# Designing an antibody Fv against a DUF7448 domain-containing protein

Target, a DUF7448 domain-containing protein: MASWDNPQFSSLIGKTMKDVRQIGDDRIVFECDDGKEYALFHVQDCCESVIISDICGDLADLVGTPILLAEEVSSSDDPPDVAAKKAAERAAKPDDYYWDAESQTWTFYKLRTIKGSVDIRWHGSSNGYYSESVTFAEVA

Starting Fv, numbered sequentially along each chain: VH: QVQLVQSGAEVKKPGASVKVSCKAFGYTFTDDTIHWVRQAPGQGLEWVGWIFPFFGMTRYAQKFQGRVTMTRDTSISTAYMELSRLRSDDTAVYYCARKLPKSNAALGSWGQGTMVTVSS VL: DIQMTQSPSSVSASVGDRVTIACQASQYIDIEVNWYQQRPGKAPQLLIYKASSLHSGVPSRFSGSGSGTDFTLTINSLQPEDFATYYCQQIYTKERTFGGGTKLEIK

Co-folded model of the target and the binder:
């Protein structure tokens, strides 16, 4: 099998993590108890911004028991909380300058164990010429 | 000190292939993309593509799509560029270069260049 | 594709002179421009990124400016090591187009 073949995020279902770590604002590492490591990250091409916007829940809840749910969803629309915050800020200071990217992608990862649920939310923005996607891959 | 050291000059006939190597020193090879840029004699610079060494993920300029293959061997911190079906207008110096880490989209460290001559 | 037109194609100047090199994009590219120096027989070296940001170790006599379509590289008080060819590069699109170069020669 060629080494370029990346697993689906749902392949985490049934696996037990030894550790799950956030590194900065641009990487999540999943260390499996079988010795393999996986990551969520973005390969920087140029000038796009693809970062972790928010993590709801406790990453420690993903450790020590099998993953029961692992889902990925993406959208170009702002989540409701982001949209509401932007609207409020712009209403309060209508004469200020507001930057909007020419293109954006939100990517949502949902994970669950019997210990709890974790939502990881990524925001990608660009000039429309560069990828805003998040990569899931085996890294060790 | 970051250093990129390339393989020696090559002379090839039209229709052949060439594979140029680029060995990296002084940083973690798998952290940053390696770009390839060529320069025909007396001419300007032309971007060929990049490879991300950790996975071997690549991006090629459209002009070279289908003729160029970029690979790497992480055990020896070496990137490779192979150009097939060579033509006389592929005669150029081929440079490898490291993208600056993080958000910079510029080529901060360059190899010394490899002359590839294609002649009948 | 975005074309980057450099002018002049060559310029003669003396040590101590101030030189300005222009680069014009065929369409809007924000500030996504790099500048490189290439001394004869050597690989290019990065000078400026993001139109105006000086790369580490580059002397302060180099400066860049511009946005949109019109960009300049300025060298104040030329030194002997500055006689080289200078290239702009747009990275706004994946083509990463270089300008044709400006050769700076000693008068």
């Amino acid at each position: 099998m060629a080494s370029w073949d990346n697993p689906q995020f749902s392949s985490l279902i049934g696996k037990t993590m030894k550790d799950v770590r956030q590194i900065g604002d641009d990487r999540i590492v999943f260390e499996c108890d079988d010795g393999k490591e996986y990551a969520l990250f973005h390969v920087q091409d140029c000038c796009e911004s693809v970062i972790i916007s928010d993590i709801c829940g406790d990453l420690a809840d993903l450790v020590g028991t099998p993953i029961l749910l692992a889902e990925e969803v993406s959208s170009s629309d702002d989540p409701p909380d982001v949209a509401a915050k932007k609207a409020a800020e712009r209403a309060a200071k209508p004469d200020d300058y507001y930057w909007d990217a020419e293109s954006q992608t939100w990517t949502f990862y949902k994970l669950r164990t019997i210990k709890g649920s974790v939502d990881i939310r990524w925001h990608g923005s660009s000039n429309g010429y560069y990828s805003e996607s998040v990569t899931f891959a085996e890294v060790a | 000190q970051v250093q990129l050291v390339q393989s020696g000059a090559e002379v090839k006939k039209p229709g052949a292939s060439v594979k140029v190597s680029c060995k990296a020193f002084g940083y973690t090879f798998t952290d940053d993309t390696i770009h390839w840029v060529r320069q025909a004699p007396g001419q300007g610079l032309e971007w060929v593509g990049w490879i991300f060494p950790f996975f071997g993920m690549t991006r090629y300029a459209q002009k070279f799509q289908g003729r160029v293959t970029m690979t790497r061997d992480t055990s020896i911190s070496t990137a490779y560029m192979e150009l097939s079906r060579l033509r006389s207008d592929d005669t150029a110096v081929y440079y490898c270069a490291r993208k600056l880490p993080k958000s910079n989209a510029a080529l901060g460290s360059w190899g010394q260049g490899t002359m590839v001559t294609v002649s009948s | 594709d975005i074309q980057m037109t450099q002018s002049p194609s060559s310029v003669s100047a003396s040590v101590g002179d101030r030189v300005t090199i222009a680069c014009q994009a065929s369409q809007y590219i924000d500030i996504e421009v790099n500048w490189y120096q290439q001394r004869p027989g050597k690989a290019p070296q990065l000078l400026i990124y993001k139109a105006s940001s000086l790369h580490s170790g580059v002397p302060s006599r180099f400066s860049g400016s511009g946005s949109g379509t019109d960009f300049t590289l300025t060298i104040n008080s030329l030194q002997p090591e500055d006689f080289a060819t200078y290239y702009c590069q747009q990275i706004y699109t994946k083509e990463r187009t270089f300008g044709g170069g400006t050769k700076l020669e000693i008068k």

All complexes here are modelled, and all binding outcomes are predicted rather than measured.

## Design 1: light-chain R96S

Q: How does light-chain R96S, in CDR-L3, affect binding strength?

A: Predicted strength falls sharply. The arginine forms a salt bridge with target D45 and hydrogen-bonds to its backbone. Serine is probably too short to do so and lacks the charge, although its modelled placement is unreliable.

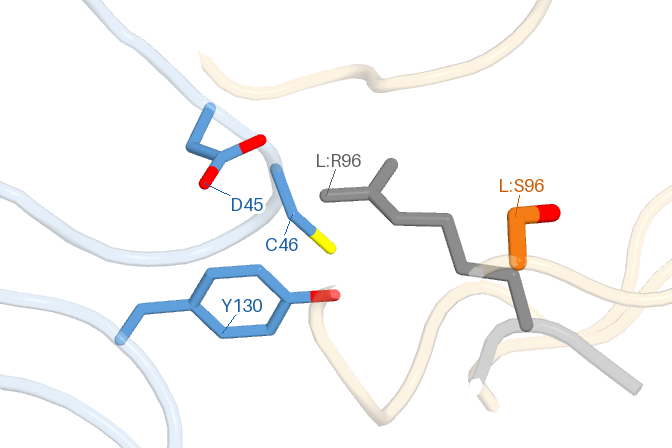
Light-chain R96S, with the old side chain gray, the new one orange, and target D45, C46 and Y130 blue. Throughout, dashed lines are the polar contacts of just the one model drawn; only those that persist from model to model count as bonds in the text.

## Design 2: light-chain E32F

Q: Is light-chain E32F, in CDR-L1, expected to keep, gain or lose binding?

A: It is expected to keep it. Both side chains rest against target C47, suggesting that this contact needs no negative charge. Light-chain E32 stays.

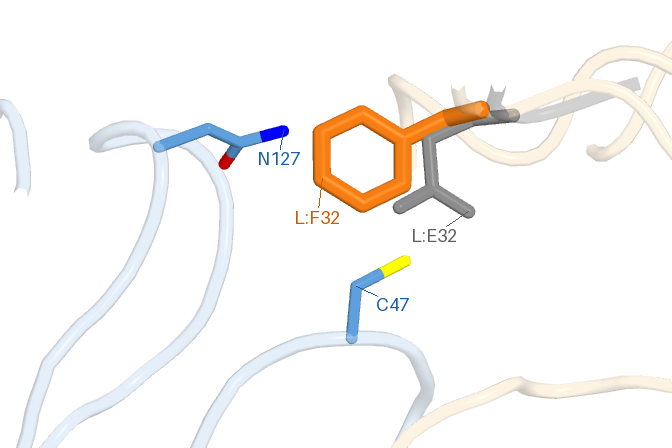
Light-chain E32F with target C47 and N127.

## Design 3: heavy-chain W50R

Q: Does heavy-chain W50R, in CDR-H2, damage binding?

A: It doesn't; predicted binding is stable. Tryptophan lies against target V43 and D45 and hydrogen-bonds to the latter. Arginine instead makes a salt bridge with that aspartate, apparently an even trade. The starting design remains the best design so far.

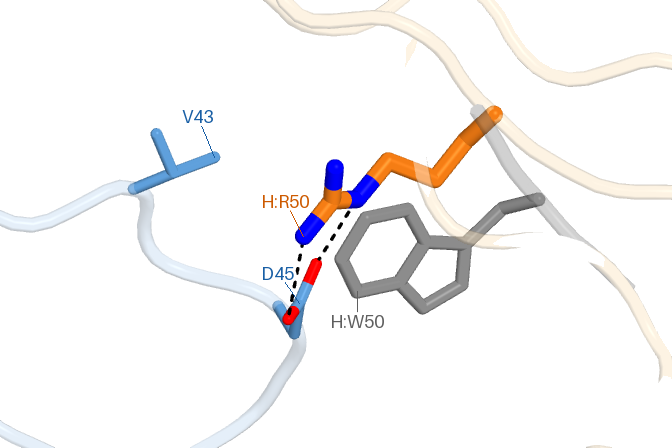
Heavy-chain W50R with target V43 and D45.

## Design 4: light-chain E32D

Q: What does light-chain E32D do to binding strength?

A: Modelled strength is essentially unaffected. The shorter aspartate only grazes target C47 and N127, so glutamate's firmer contact with the cysteine seems to matter little. The replacement is not kept.

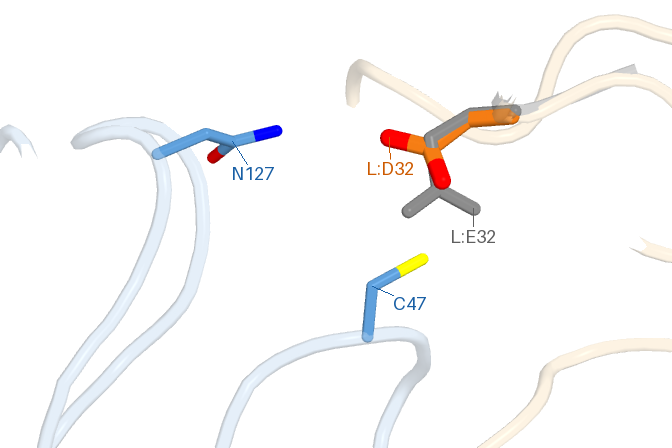
Light-chain E32D with target C47 and N127.

## Design 5: light-chain R96G

Q: Should we expect light-chain R96G to keep, gain or lose binding?

A: Expect a large loss. Glycine has no side chain to pair with target D45, and its modelled position is uncertain. Together with serine, it suggests that the arginine is an anchor.

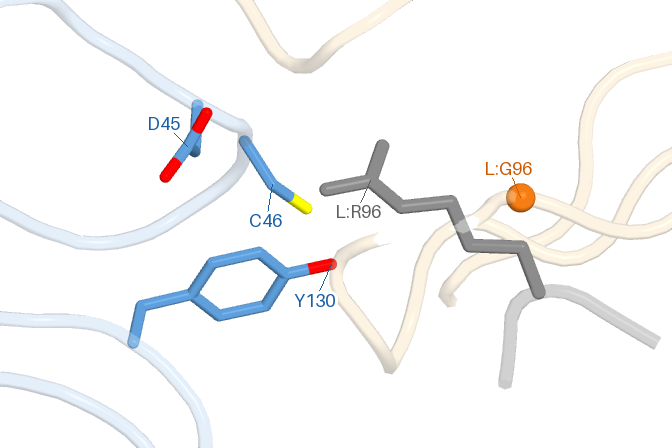
Light-chain R96G with target D45, C46 and Y130.

## Design 6: light-chain T93S

Q: Does light-chain T93S, in CDR-L3, harm binding?

A: It does; predicted binding suffers. Threonine sits against target Y129 and makes a backbone hydrogen bond to target Y130. Losing its methyl group may weaken that packing, but the serine model is too uncertain to confirm this.

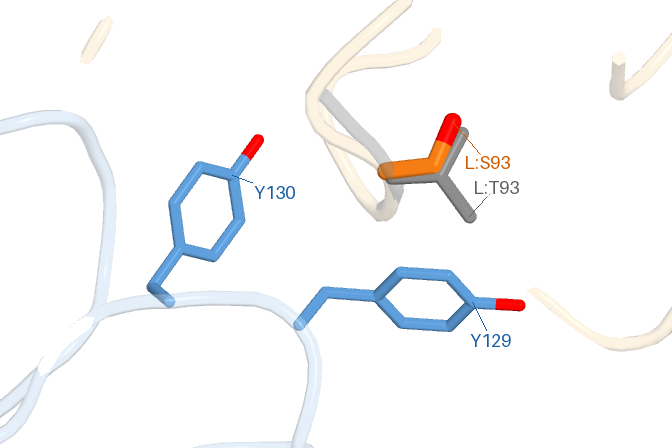
Light-chain T93S with target Y129 and Y130.

## Design 7: heavy-chain F54Y

Q: What is the impact of heavy-chain F54Y, in CDR-H2?

A: Predicted binding strength increases greatly. Phenylalanine touches target V139, whereas tyrosine also reaches target R27 and A39 and makes a backbone-to-backbone hydrogen bond with target A140. Heavy-chain F55, M57 and framework T74 gain contacts with target V43, W4 and A140, respectively.

The hydroxyl may suit this partly polar patch and help the whole loop settle. This becomes the best design so far.

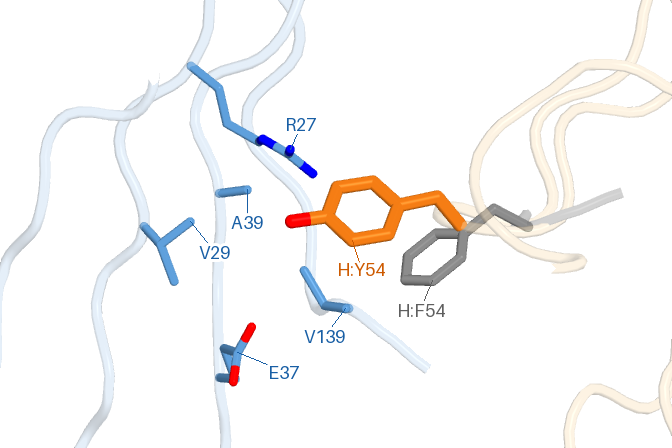
Heavy-chain F54Y with target R27, A39 and V139.

## Design 8: light-chain T93I

Q: Is adding light-chain T93I likely to keep, gain or lose binding?

A: A gain is predicted. Isoleucine preserves the contact with target Y129 and the backbone hydrogen bond to target Y130, while heavy-chain T58 gains a hydrogen bond to the backbone of target S3. The progression from serine through threonine to isoleucine suggests that nonpolar bulk suits the neighbouring aromatic ring. The replacement is carried forward alongside heavy-chain F54Y.

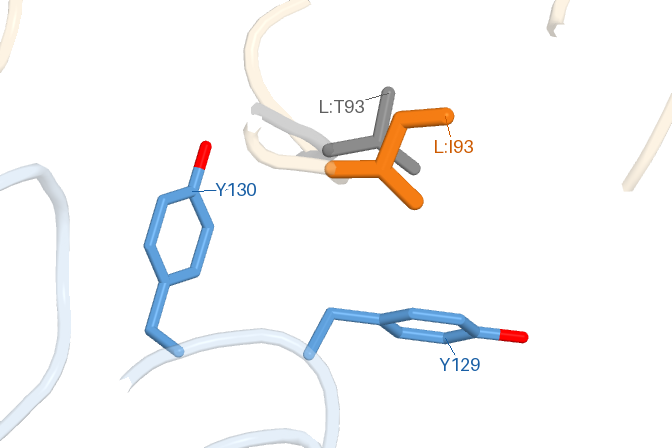
Light-chain T93I with target Y129 and Y130.

## Design 9: heavy-chain Y54I

Q: Does heavy-chain Y54I damage binding?

A: It does; modelled binding suffers badly. Isoleucine touches target F41 instead of R27, A39 and V139, and heavy-chain W50, F55 and T58 also lose contacts. A short, branched side chain probably cannot span the surface that tyrosine covers, so tyrosine stays.

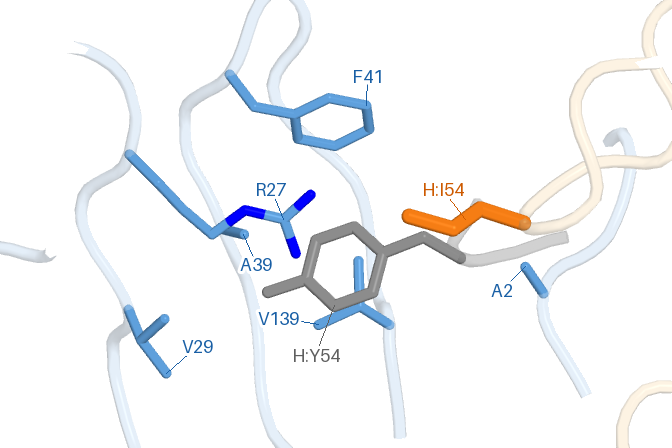
Heavy-chain Y54I with target R27, A39, F41 and V139.

## Design 10: heavy-chain M57L

Q: How does heavy-chain M57L, in CDR-H2, change binding strength?

A: Computed strength decreases. Leucine still meets target V43 but trades target W4 for A2. Heavy-chain Y54 picks up target F41, while heavy-chain F55 and T58 lose their links to target V139 and S3. Methionine's longer, flexible chain may fit better against the tryptophan.

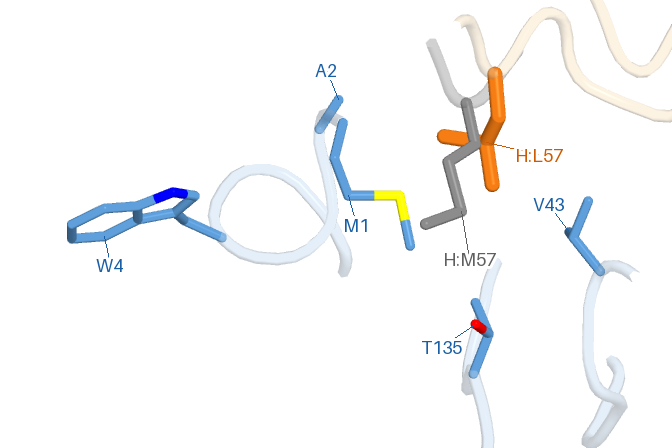
Heavy-chain M57L with target A2, W4 and V43.

## Design 11: heavy-chain M57E

Q: Would heavy-chain M57E keep, gain or lose binding?

A: It is predicted to lose a great deal. Glutamate retains contact with target W4 but not V43, and heavy-chain T58 again loses its hydrogen bond. A charge is probably costly on this nonpolar patch. Methionine stays.

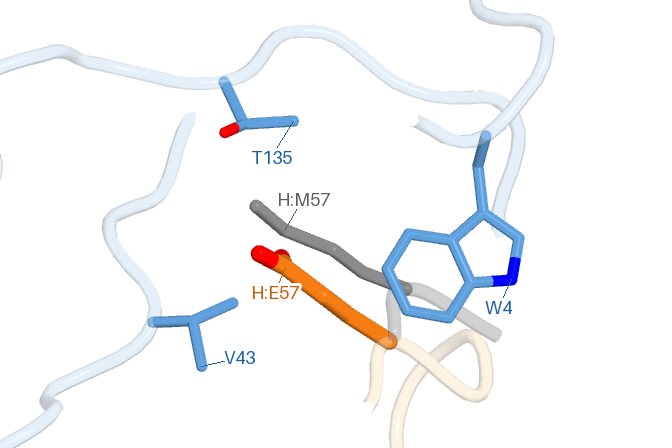
Heavy-chain M57E with target W4, V43 and T135.

## Design 12: heavy-chain T58D

Q: Does heavy-chain T58D, in CDR-H2, impair binding?

A: It does; predicted binding weakens. Aspartate keeps the hydrogen bond to the backbone of target S3 and adds further bonding and packing there, but heavy-chain F55 loses target A39. That loss may outweigh the local gains, though the cause is unclear.

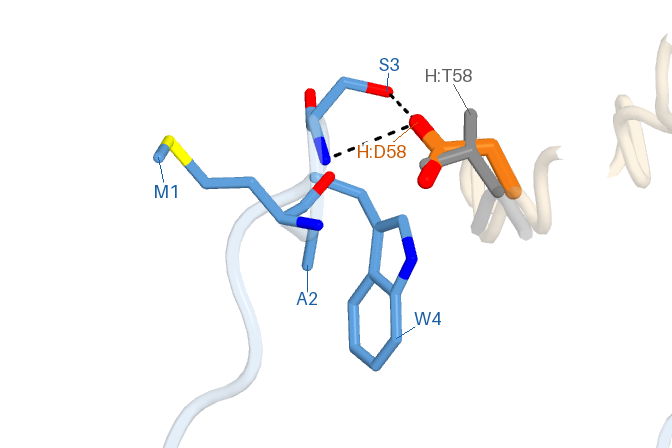
Heavy-chain T58D with target A2, S3 and W4.

## Design 13: heavy-chain F52V

Q: What effect does heavy-chain F52V, in CDR-H2, have?

A: Predicted binding strength drops steeply. Phenylalanine covers target F41 and V43, while valine reaches only the latter. Heavy-chain Y54 also loses target R27 and A39, and heavy-chain F55 loses target A39, suggesting that the ring helps position its neighbours.

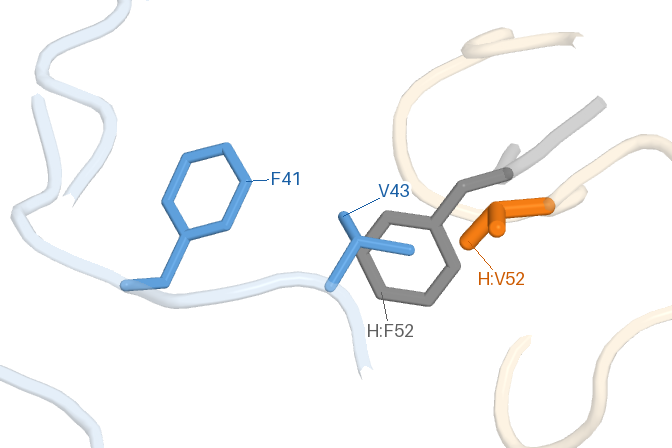
Heavy-chain F52V with target F41 and V43.

## Design 14: heavy-chain K102I

Q: Is heavy-chain K102I, in CDR-H3, expected to keep, gain or lose binding?

A: A large loss is expected. Lysine merely brushes target Q44 and C46, and isoleucine makes no lasting contact, so local contacts explain little. The effect may be indirect: among other shifts, heavy-chain F52 loses target F41, and heavy-chain Y54 loses target A39 and V139.

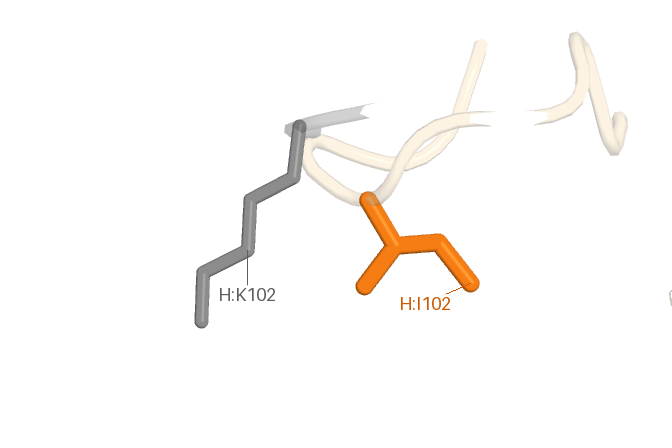
Heavy-chain K102I, with the old binder overlaid on the new pose and no target residue near enough to draw.

## Design 15: light-chain Y92F

Q: Does light-chain Y92F, in CDR-L3, hurt binding?

A: It does; computed binding suffers. Both rings lie against target N127 and Y129 and keep a backbone hydrogen bond to the asparagine, leaving the hydroxyl's role unexplained. Heavy-chain F52 and Y54 again lose contacts, perhaps through a shift in docking. Design 8 remains the best design so far.

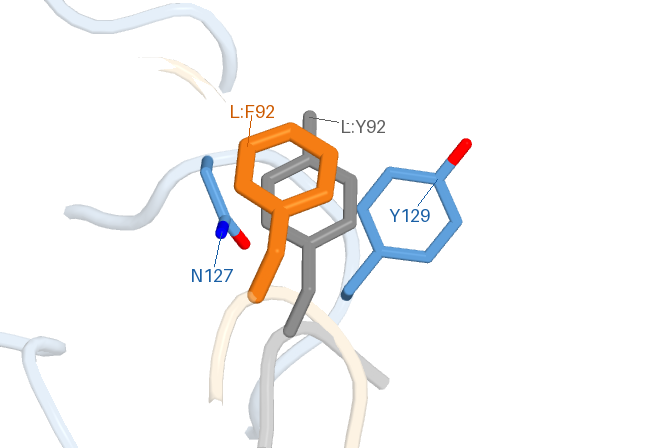
Light-chain Y92F with target N127 and Y129.

## Design 16: heavy-chain S103P

Q: How does heavy-chain S103P, in CDR-H3, affect binding strength?

A: Predicted strength increases. Serine's contact with target C47 gives way to a backbone hydrogen bond with target Q44. Heavy-chain K99 now hydrogen-bonds to that glutamine, while heavy-chain K102 leans against it and forms a salt bridge with target D26. Proline may stiffen the loop in a shape that presents both lysines. The replacement is kept.

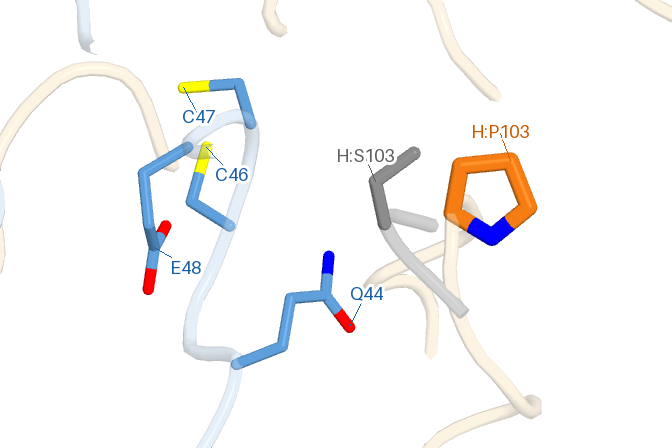
Heavy-chain S103P with target Q44, C46 and C47.

## What this target wants from a binder

The best design overall combines heavy-chain F54Y and S103P with light-chain T93I, and is predicted to bind far better than the start.

Its sequence: VH: QVQLVQSGAEVKKPGASVKVSCKAFGYTFTDDTIHWVRQAPGQGLEWVGWIFPYFGMTRYAQKFQGRVTMTRDTSISTAYMELSRLRSDDTAVYYCARKLPKPNAALGSWGQGTMVTVSS VL: DIQMTQSPSSVSASVGDRVTIACQASQYIDIEVNWYQQRPGKAPQLLIYKASSLHSGVPSRFSGSGSGTDFTLTINSLQPEDFATYYCQQIYIKERTFGGGTKLEIK

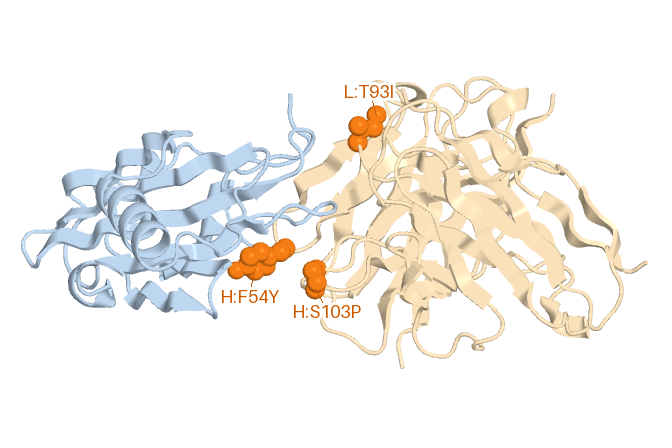
The final complex, with the target pale blue, the binder pale orange and side chains that differ from the start as orange spheres.

In CDR-H2, the predictions favor aromatic heavy-chain F52, Y54 and F55 over the largely nonpolar surface around target A39, F41, V43 and V139. They also favor flexible heavy-chain M57 against target W4 and neutral heavy-chain T58 beside target S3.

At the target's acidic residues they favor positive partners: light-chain R96 for target D45, and heavy-chain K102, apparently helped by neighbouring P103, for target D26. Along target N127 to Y130, they favor backbone hydrogen bonds from CDR-L3, with tyrosine at light-chain 92 and nonpolar bulk at light-chain 93.

Light-chain 32 and heavy-chain 50 tolerate the replacements tried. The predictions argue against shrinking light-chain R96, removing the rings at heavy-chain 52 or 54, placing acids at heavy-chain 57 or 58, making heavy-chain 102 nonpolar, or dropping the hydroxyl from heavy-chain Y54 or light-chain Y92.